# A minibinder at a loop-rich, acidic site on a DUF3630 protein

The site on this DUF3630 family protein from Bacteroidota posed a mixed chemical problem. Built mostly from loops, it set aromatic rings among acidic side chains, so a binder had to cover nonpolar surface while leaving the neighbouring charges paired or in water.

Target sequence: MKIITLHKPVNIDELYQHIHDKLNPFFHEQRNSDISFTVTNTPVGITITQPEFYEGALFTIAVQDDQLWITRNEHYVDDINSITIESILNSLFEQVSGGLGTDLVQEG

Starting minibinder, 88 residues: PAEAEIRRMSLAELKAENSRLFRALRRLGVSPVEVLMRLLPGFSKYRKSPSDTEPEVMHRFLKNASPEQIREAAIILHRELMRQLAAQ

Predicted structure:
């Protein structure tokens, strides 16, 4: 689990919409791939899934105040698609921070 | 499912079975794409770049291959899964 602070209040619905709209276009551009991932806003957080090829959620992102609590599926830490998604998510978190930056609070 | 059940599956069922076998073999550290590259004639055309991931190759195969190839792939992957489980 990784915890990042955005240094401003985070609206889960805005974060969801941002990820929902941008994840797949960025992924397709980086991988040159037709695979698309499902971004779902659930009571336990925003989940990223692709059940055709991956068991369970690849990522779960919860919001607590100005912090993001990010859980990555440990079965896929070396999977290139999962690594690519993580890189894209980090870029999107920087965009949501509105120029205030992101800080790693906790890893593990 | 047993091999005989796989042979009776509809195309939609075969695609789902291929996906399930793909996930199961990957869990055991076995590359389903390498198995199919070795054992299914014509499978290699679905790898278009050395950088393609296994999901990318498999997705392209399931999207574009004939029902006969998709059935044969499921049988090949089923046999490999059974072989791996027997070796445990």
């Amino acid at each position: 689990m990784k915890i990042i602070t955005l240094h401003k209040p985070v609206n889960i619905d805005e974060l969801y919409q941002h990820i929902h709209d941008k994840l797949n276009p960025f992924f397709h551009e980086q991988r040159n791939s037709d695979i698309s991932f499902t971004v779902t806003n659930t009571p336990v957080g925003i989940t990223i899934t692709q059940p055709e090829f991956y068991e369970g959620a690849l990522f779960t992102i919860a919001v607590q105040d100005d912090q993001l609590w990010i859980t990555r599926n440990e079965h896929y830490v070396d999977d290139i698609n999962s690594i690519t998604i993580e890189s894209i998510l980090n870029s999107l978190f920087e965009q949501v921070s509105g120029g205030l930056g992101t800080d790693l609070v906790q890893e593990g | 499912p047993a091999e005989a059940e796989i042979r009776r599956m509809s195309l939609a069922e075969l695609k789902a079975e291929n996906s399930r076998l793909f996930r199961a073999l990957r869990r055991l550290g076995v590359s389903p794409v390498e198995v199919l590259m070795r054992l299914l004639p014509g499978f290699s055309k679905y790898r278009k770049s050395p950088s393609d991931t296994e999901p990318e190759v498999m997705h392209r195969f399931l999207k574009n291959a004939s029902p006969e190839q998709i059935r044969e792939a499921a049988i090949i992957l089923h046999r490999e899964l059974m072989r791996q489980l027997a070796a445990q």

All structures and binding outcomes described here were computed, not measured.

In the starting model, binder helices 2 and 4 flanked target Phe53. Helix 2 followed the target loop from Pro51 to Glu55, helix 4 reached target Arg31 through Ile35, and the binder loop before helix 4 met target Arg31, Ile80 and Asn81. Each mutant was made from the working design, meaning the best so far, and every replacement was in the binder.

## Helix 2 and the aromatic target loop

The first mutant combined Ser19 to Lys with Phe22 to Met and gave a large predicted loss. Ser19 had rested against target Glu52, and Phe22 against target Phe53. The mutant could not be placed reliably on the target. Losing the aromatic pairing or crowding a small residue's space could have been responsible, but the two were not separated.

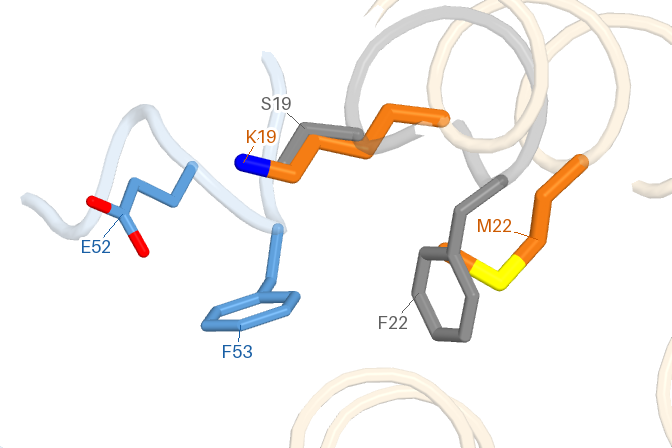
Ser19 to Lys and Phe22 to Met beside target Glu52 and Phe53, with old side chains gray, new ones orange and target residues blue. These views use one predicted model apiece and draw its polar contacts as dashes; some don't hold up in repeat predictions, and the text doesn't count them.

Arg23 to Tyr, with Ser51 to Asp, was far inferior by the score. Arg23 had hydrogen-bonded to the backbone of target Pro51 and Glu52 while lying along Phe53, Tyr54 and Glu55; the backbone of binder Ser51 had bonded to target Arg31. No dependable arrangement emerged, perhaps because a rigid, neutral ring could not stand in for a flexible cation.

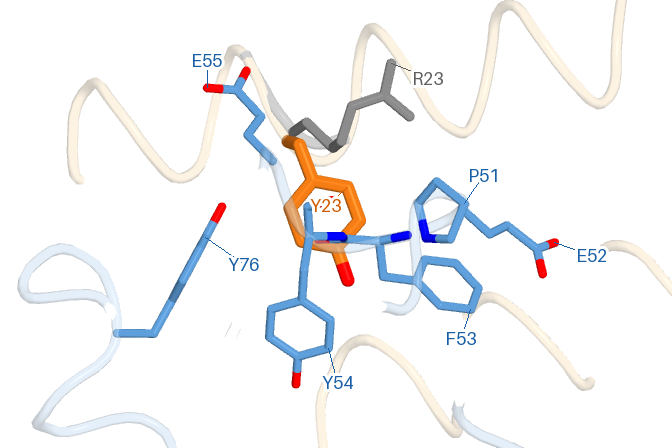
Arg23 to Tyr, overlaid on the earlier pose, with target Pro51 through Glu55 and Tyr76.

## The binder loop and the helices on either side

Ser51 to Glu, made alone, was predicted to be harmless but brought no gain. This loop position kept its hydrogen bond to target Arg31 through the main chain, and the added carboxylate found no partner.

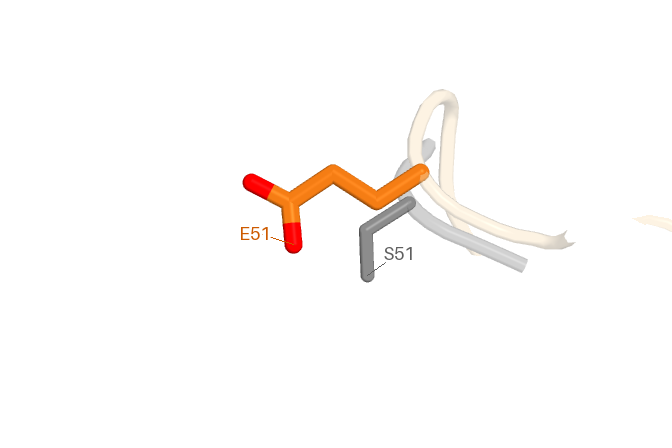
Ser51 to Glu, with no target residue near enough to draw.

Replacing Glu56 with Met in helix 4 was predicted to be very harmful. The glutamate had formed a salt bridge with target Arg31 and touched Ser33 and Ile35. With methionine, the binding geometry became uncertain, suggesting that this largely polar patch needed a side chain able to make good hydrogen bonds.

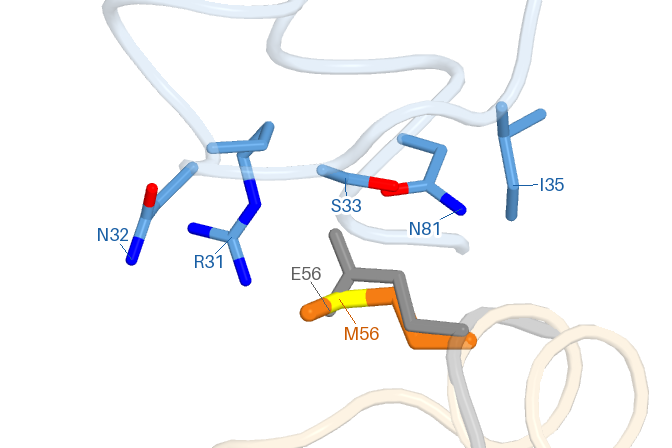
Glu56 to Met among target Arg31, Asn32, Ser33, Ile35 and Asn81.

Arg27 to His and His59 to Val together produced a large predicted loss. On helix 2, Arg27 had paired with target Glu55 and hydrogen-bonded to His75; on helix 4, His59 had fitted against target Asp34, Ile35 and Phe53. Both new side chains were shorter and may have fallen short of those partners, although without a trustworthy complex the blame could not be divided.

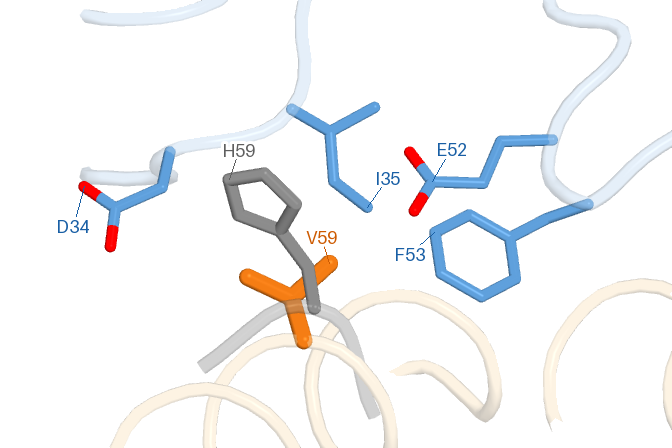
His59 to Val near target Asp34, Ile35, Glu52 and Phe53.

Ser51 to Trp left the score essentially unchanged. Once again the main-chain bond to target Arg31 survived. Since serine, glutamate and tryptophan fared alike, the side chain here appeared to matter little.

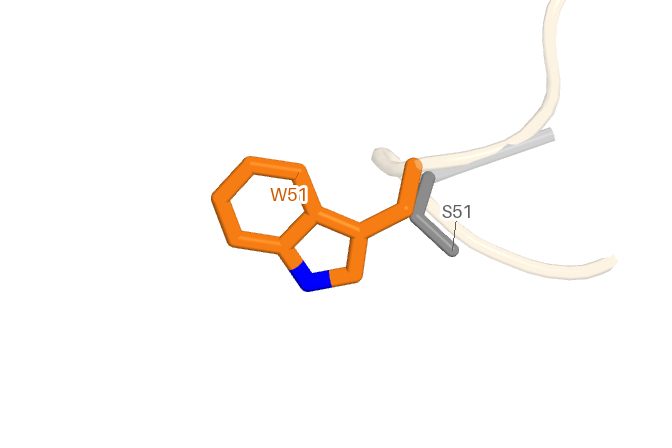
Ser51 to Trp, with no target residue within drawing distance.

Phe22 to Met, this time with Asp52 to Thr, was far inferior by the score, and the starting sequence remained the working design. Binder Asp52 had only grazed target Arg31 from the loop, whereas Phe22 had lain against target Phe53. Neither mutant containing Met22 yielded a credible complex, which cast suspicion on the missing ring without isolating its effect.

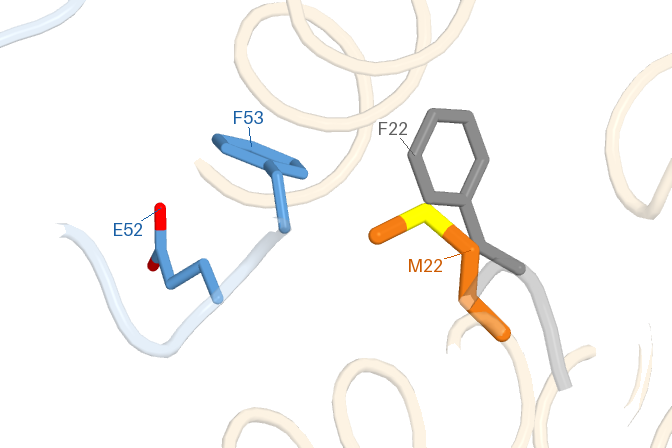
Phe22 to Met opposite target Glu52 and Phe53.

## Position 23 and the amino terminus

Arg23 to Lys gave a large predicted gain and entered the working design. Lysine kept the hydrogen bond to the backbone of target Pro51 and lay along Glu52, Phe53, Tyr54 and Glu55. It gave up arginine's bond to the target Glu52 backbone, which binder Ser19 now engaged instead. The slimmer cation may have let helix 2 settle more comfortably against the loop while preserving positive charge beside its acids.

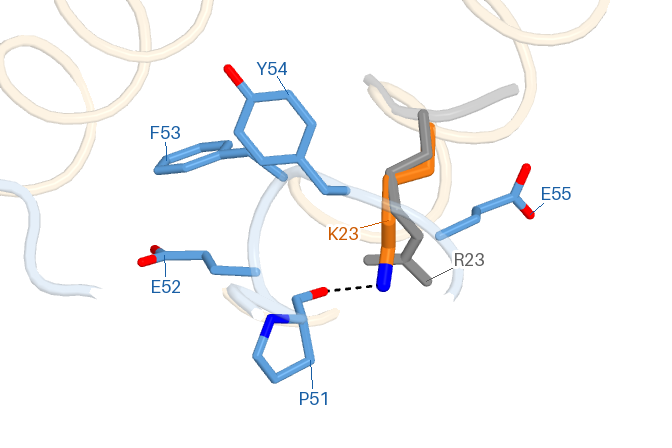
Arg23 to Lys along target Pro51, Glu52, Phe53, Tyr54 and Glu55.

Pro1 to Gln made no appreciable difference to the prediction and was not kept. Neither residue, at the very start of the binder chain, made lasting contact with the target.

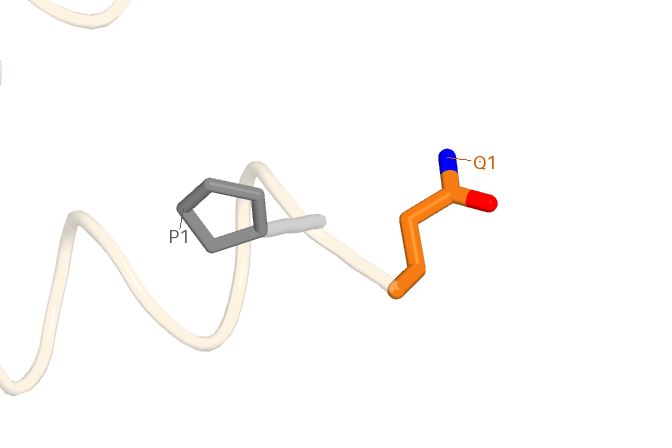
Pro1 to Gln, with the old binder overlaid on the new pose and no target residue close enough to draw.

## Helices 2, 4 and 5

His59 to Ile was predicted to be harmful. Isoleucine still met target Ile35 and Phe53 but no longer touched Asp34. Elsewhere, binder Glu56 gained a hydrogen bond to target Ser33, while binder Ser19 lost its bond to the target Glu52 backbone. Histidine, being both flat and polar, seemed better suited to this boundary between nonpolar and acidic surface.

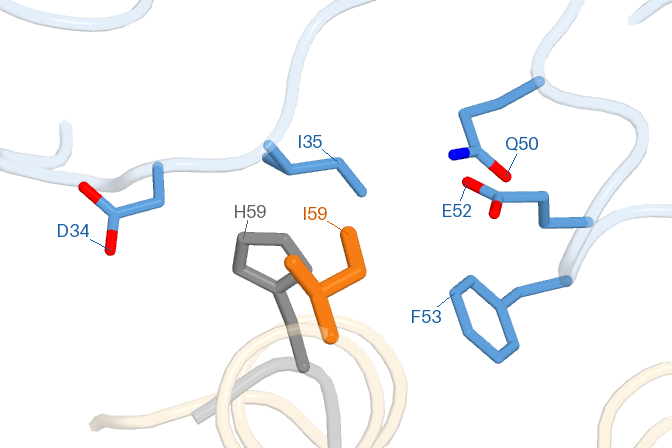
His59 to Ile with target Asp34, Ile35, Gln50, Glu52 and Phe53.

Lys23 to Arg, combined with Ile70 to Leu, brought a large predicted loss. Ile70, in helix 5, had made no persistent target contact, and the mutant's position on the target was unresolved. Undoing the favorable lysine was the likely cause, but arginine had supported a defined complex at the start, so Leu70 may also have contributed.

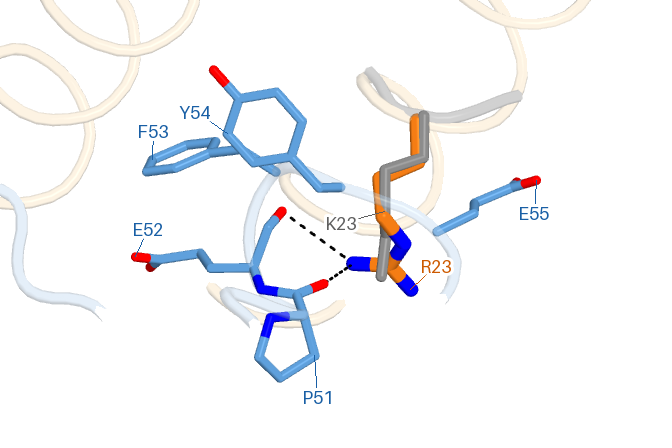
Lys23 to Arg beside target Pro51 through Glu55.

The mutant bearing Glu56 to Gln and Pro67 to Lys was superior by the score, and both replacements were carried forward. Gln56 exchanged the salt bridge with target Arg31 for a hydrogen bond to Ser33, against which it still rested. Binder position 67, in helix 5, had no stable target contact before or after. Both replacements made the binder's net charge more positive, which may have suited an acidic site, but neither could be credited alone.

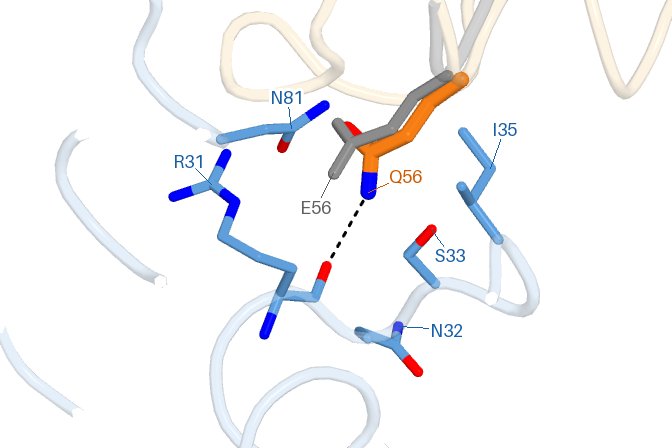
Glu56 to Gln among target Arg31, Asn32, Ser33, Ile35 and Asn81.

Arg27 to Glu with Met58 to Arg was predicted to be very harmful. Arg27 had been paired with target Glu55, and Met58, in helix 4, had covered part of target Phe53. No reliable complex was obtained. Repulsion between carboxylates and the cost of burying a charge beside the ring were both plausible explanations.

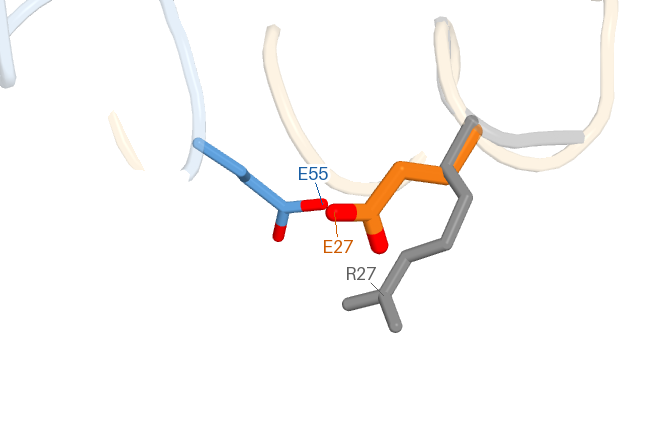
Arg27 to Glu, overlaid on the earlier pose, with target Glu55.

## The approach to helix 4

Arg47 to Tyr resulted in a predicted loss. Neither side chain at this loop position held a contact with the target, yet the salt bridge from binder Lys63 to target Asp34 disappeared. The local contacts did not explain this distant effect.

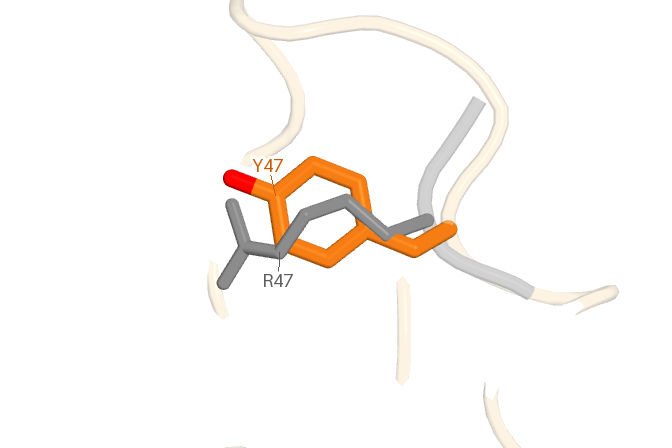
Arg47 to Tyr, with no target residue close enough to appear.

Pro55 to Phe was far inferior by the score. The compact proline, early in helix 4, had nestled against target Phe53 and Tyr54. With phenylalanine the binder found no convincing placement, perhaps because the larger ring did not fit or because proline had helped shape the start of the helix.

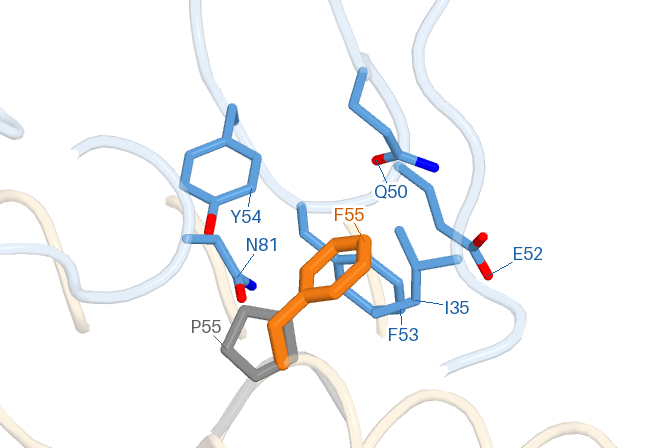
Pro55 to Phe, overlaid on the earlier pose, with target Ile35, Gln50, Glu52, Phe53, Tyr54 and Asn81.

Thr53 to Ser was predicted to be helpful and joined the working design. Threonine, in the binder loop, had pressed against target Ile80 and Asn81 and hydrogen-bonded to the latter. Serine retained only the hydrogen bond. The hydroxyl thus appeared to be the useful part; the methyl group may have been an awkward fit, though the contacts alone did not account for the gain.

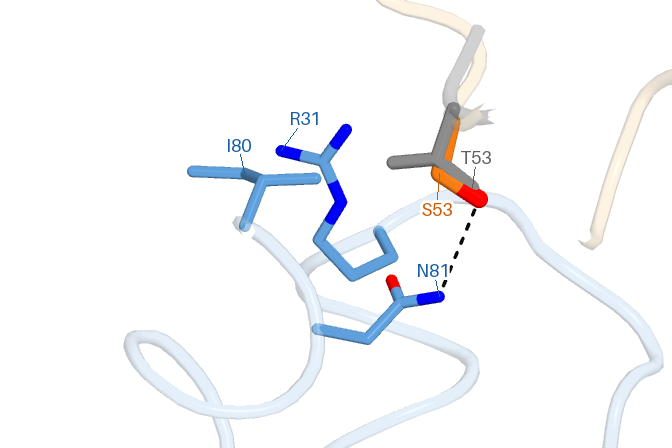
Thr53 to Ser near target Arg31, Ile80 and Asn81.

## Position 56 and the cations of helix 2

Lys23 to Arg together with Gln56 to Glu was inferior by the score. Arg23 regained its bond to the target Glu52 backbone as binder Ser19 lost its own. Glu56 recovered the salt bridge with target Arg31 but lacked the hydrogen bonds that glutamine had by then made to target Ser33 and Asp34. The result agreed with the earlier preference for lysine, leaving the separate effect of position 56 unknown.

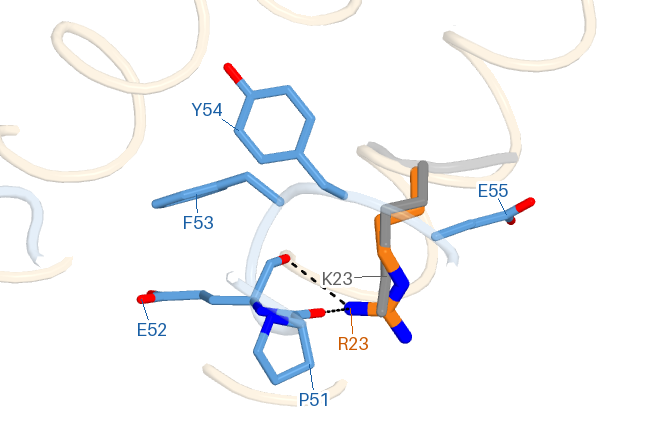
Lys23 to Arg with target Pro51, Glu52, Phe53, Tyr54 and Glu55.

Arg27 to Asn and Gln56 to Ser led to a predicted loss. Asn27 held target Glu55 by a hydrogen bond in place of a salt bridge, and Ser56 bonded to target Asn81 instead of Ser33 and Asp34. Binder Ser53 gained a bond to target Asp79 and closer contact with Asn81, and binder His59 settled against target Asp34. However, binder Ser19 lost its bond to target Glu52, Lys23 its contact with target Tyr54, and Arg26 its salt bridge with target Asp79. The shorter side chains apparently shifted the interface at the expense of helix 2.

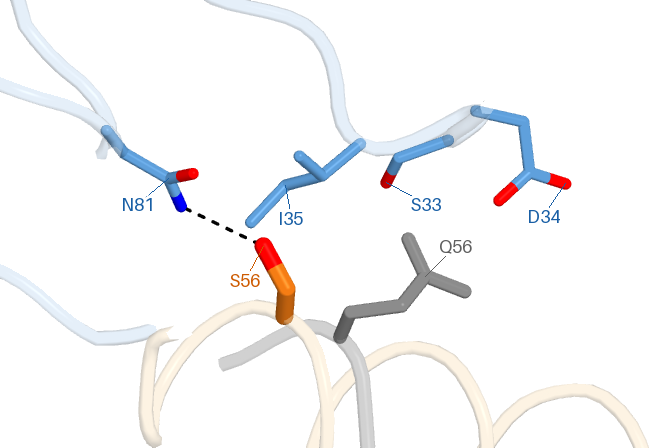
Gln56 to Ser with target Ser33, Asp34, Ile35 and Asn81.

## The interface as a whole

The best design carried Arg23 to Lys, Thr53 to Ser, Glu56 to Gln and Pro67 to Lys. It was far superior to the start by the score, and its interface was predicted with confidence.

Final sequence: PAEAEIRRMSLAELKAENSRLFKALRRLGVSPVEVLMRLLPGFSKYRKSPSDSEPQVMHRFLKNASKEQIREAAIILHRELMRQLAAQ

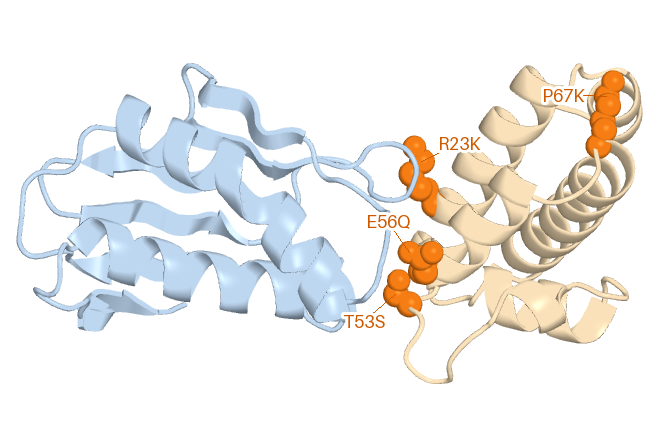
The final complex, with the target pale blue, the binder pale orange and side chains that differ from the start as orange spheres.

The predictions favored a binder that surrounded target Phe53 with an aromatic Phe22, a compact Pro55, a nonpolar Met58 and a His59 that also hydrogen-bonded to target Asp34. Along the backbone of target Pro51 and Glu52, they favored lysine over arginine at binder position 23, accompanied by the small hydroxyl of Ser19.

Around this centre, the preferred design met acids with cations: binder Arg26, Arg27 and Lys63 paired with target Asp79, Glu55 and Asp34, respectively. Neutral polar groups completed the interface, with binder Ser53 at target Asn81 and binder Gln56, adopted alongside Lys67, at target Ser33 and Asp34. Binder positions 1 and 51 tolerated the replacements tried.

The predictions argued against a bulky ring at binder position 55, nonpolar side chains at 56 or 59, and tyrosine in place of Arg47. Less directly, because the evidence came from paired replacements, they also disfavored removing the ring at 22, giving up positive charge at 23 or 27, and introducing it at 58.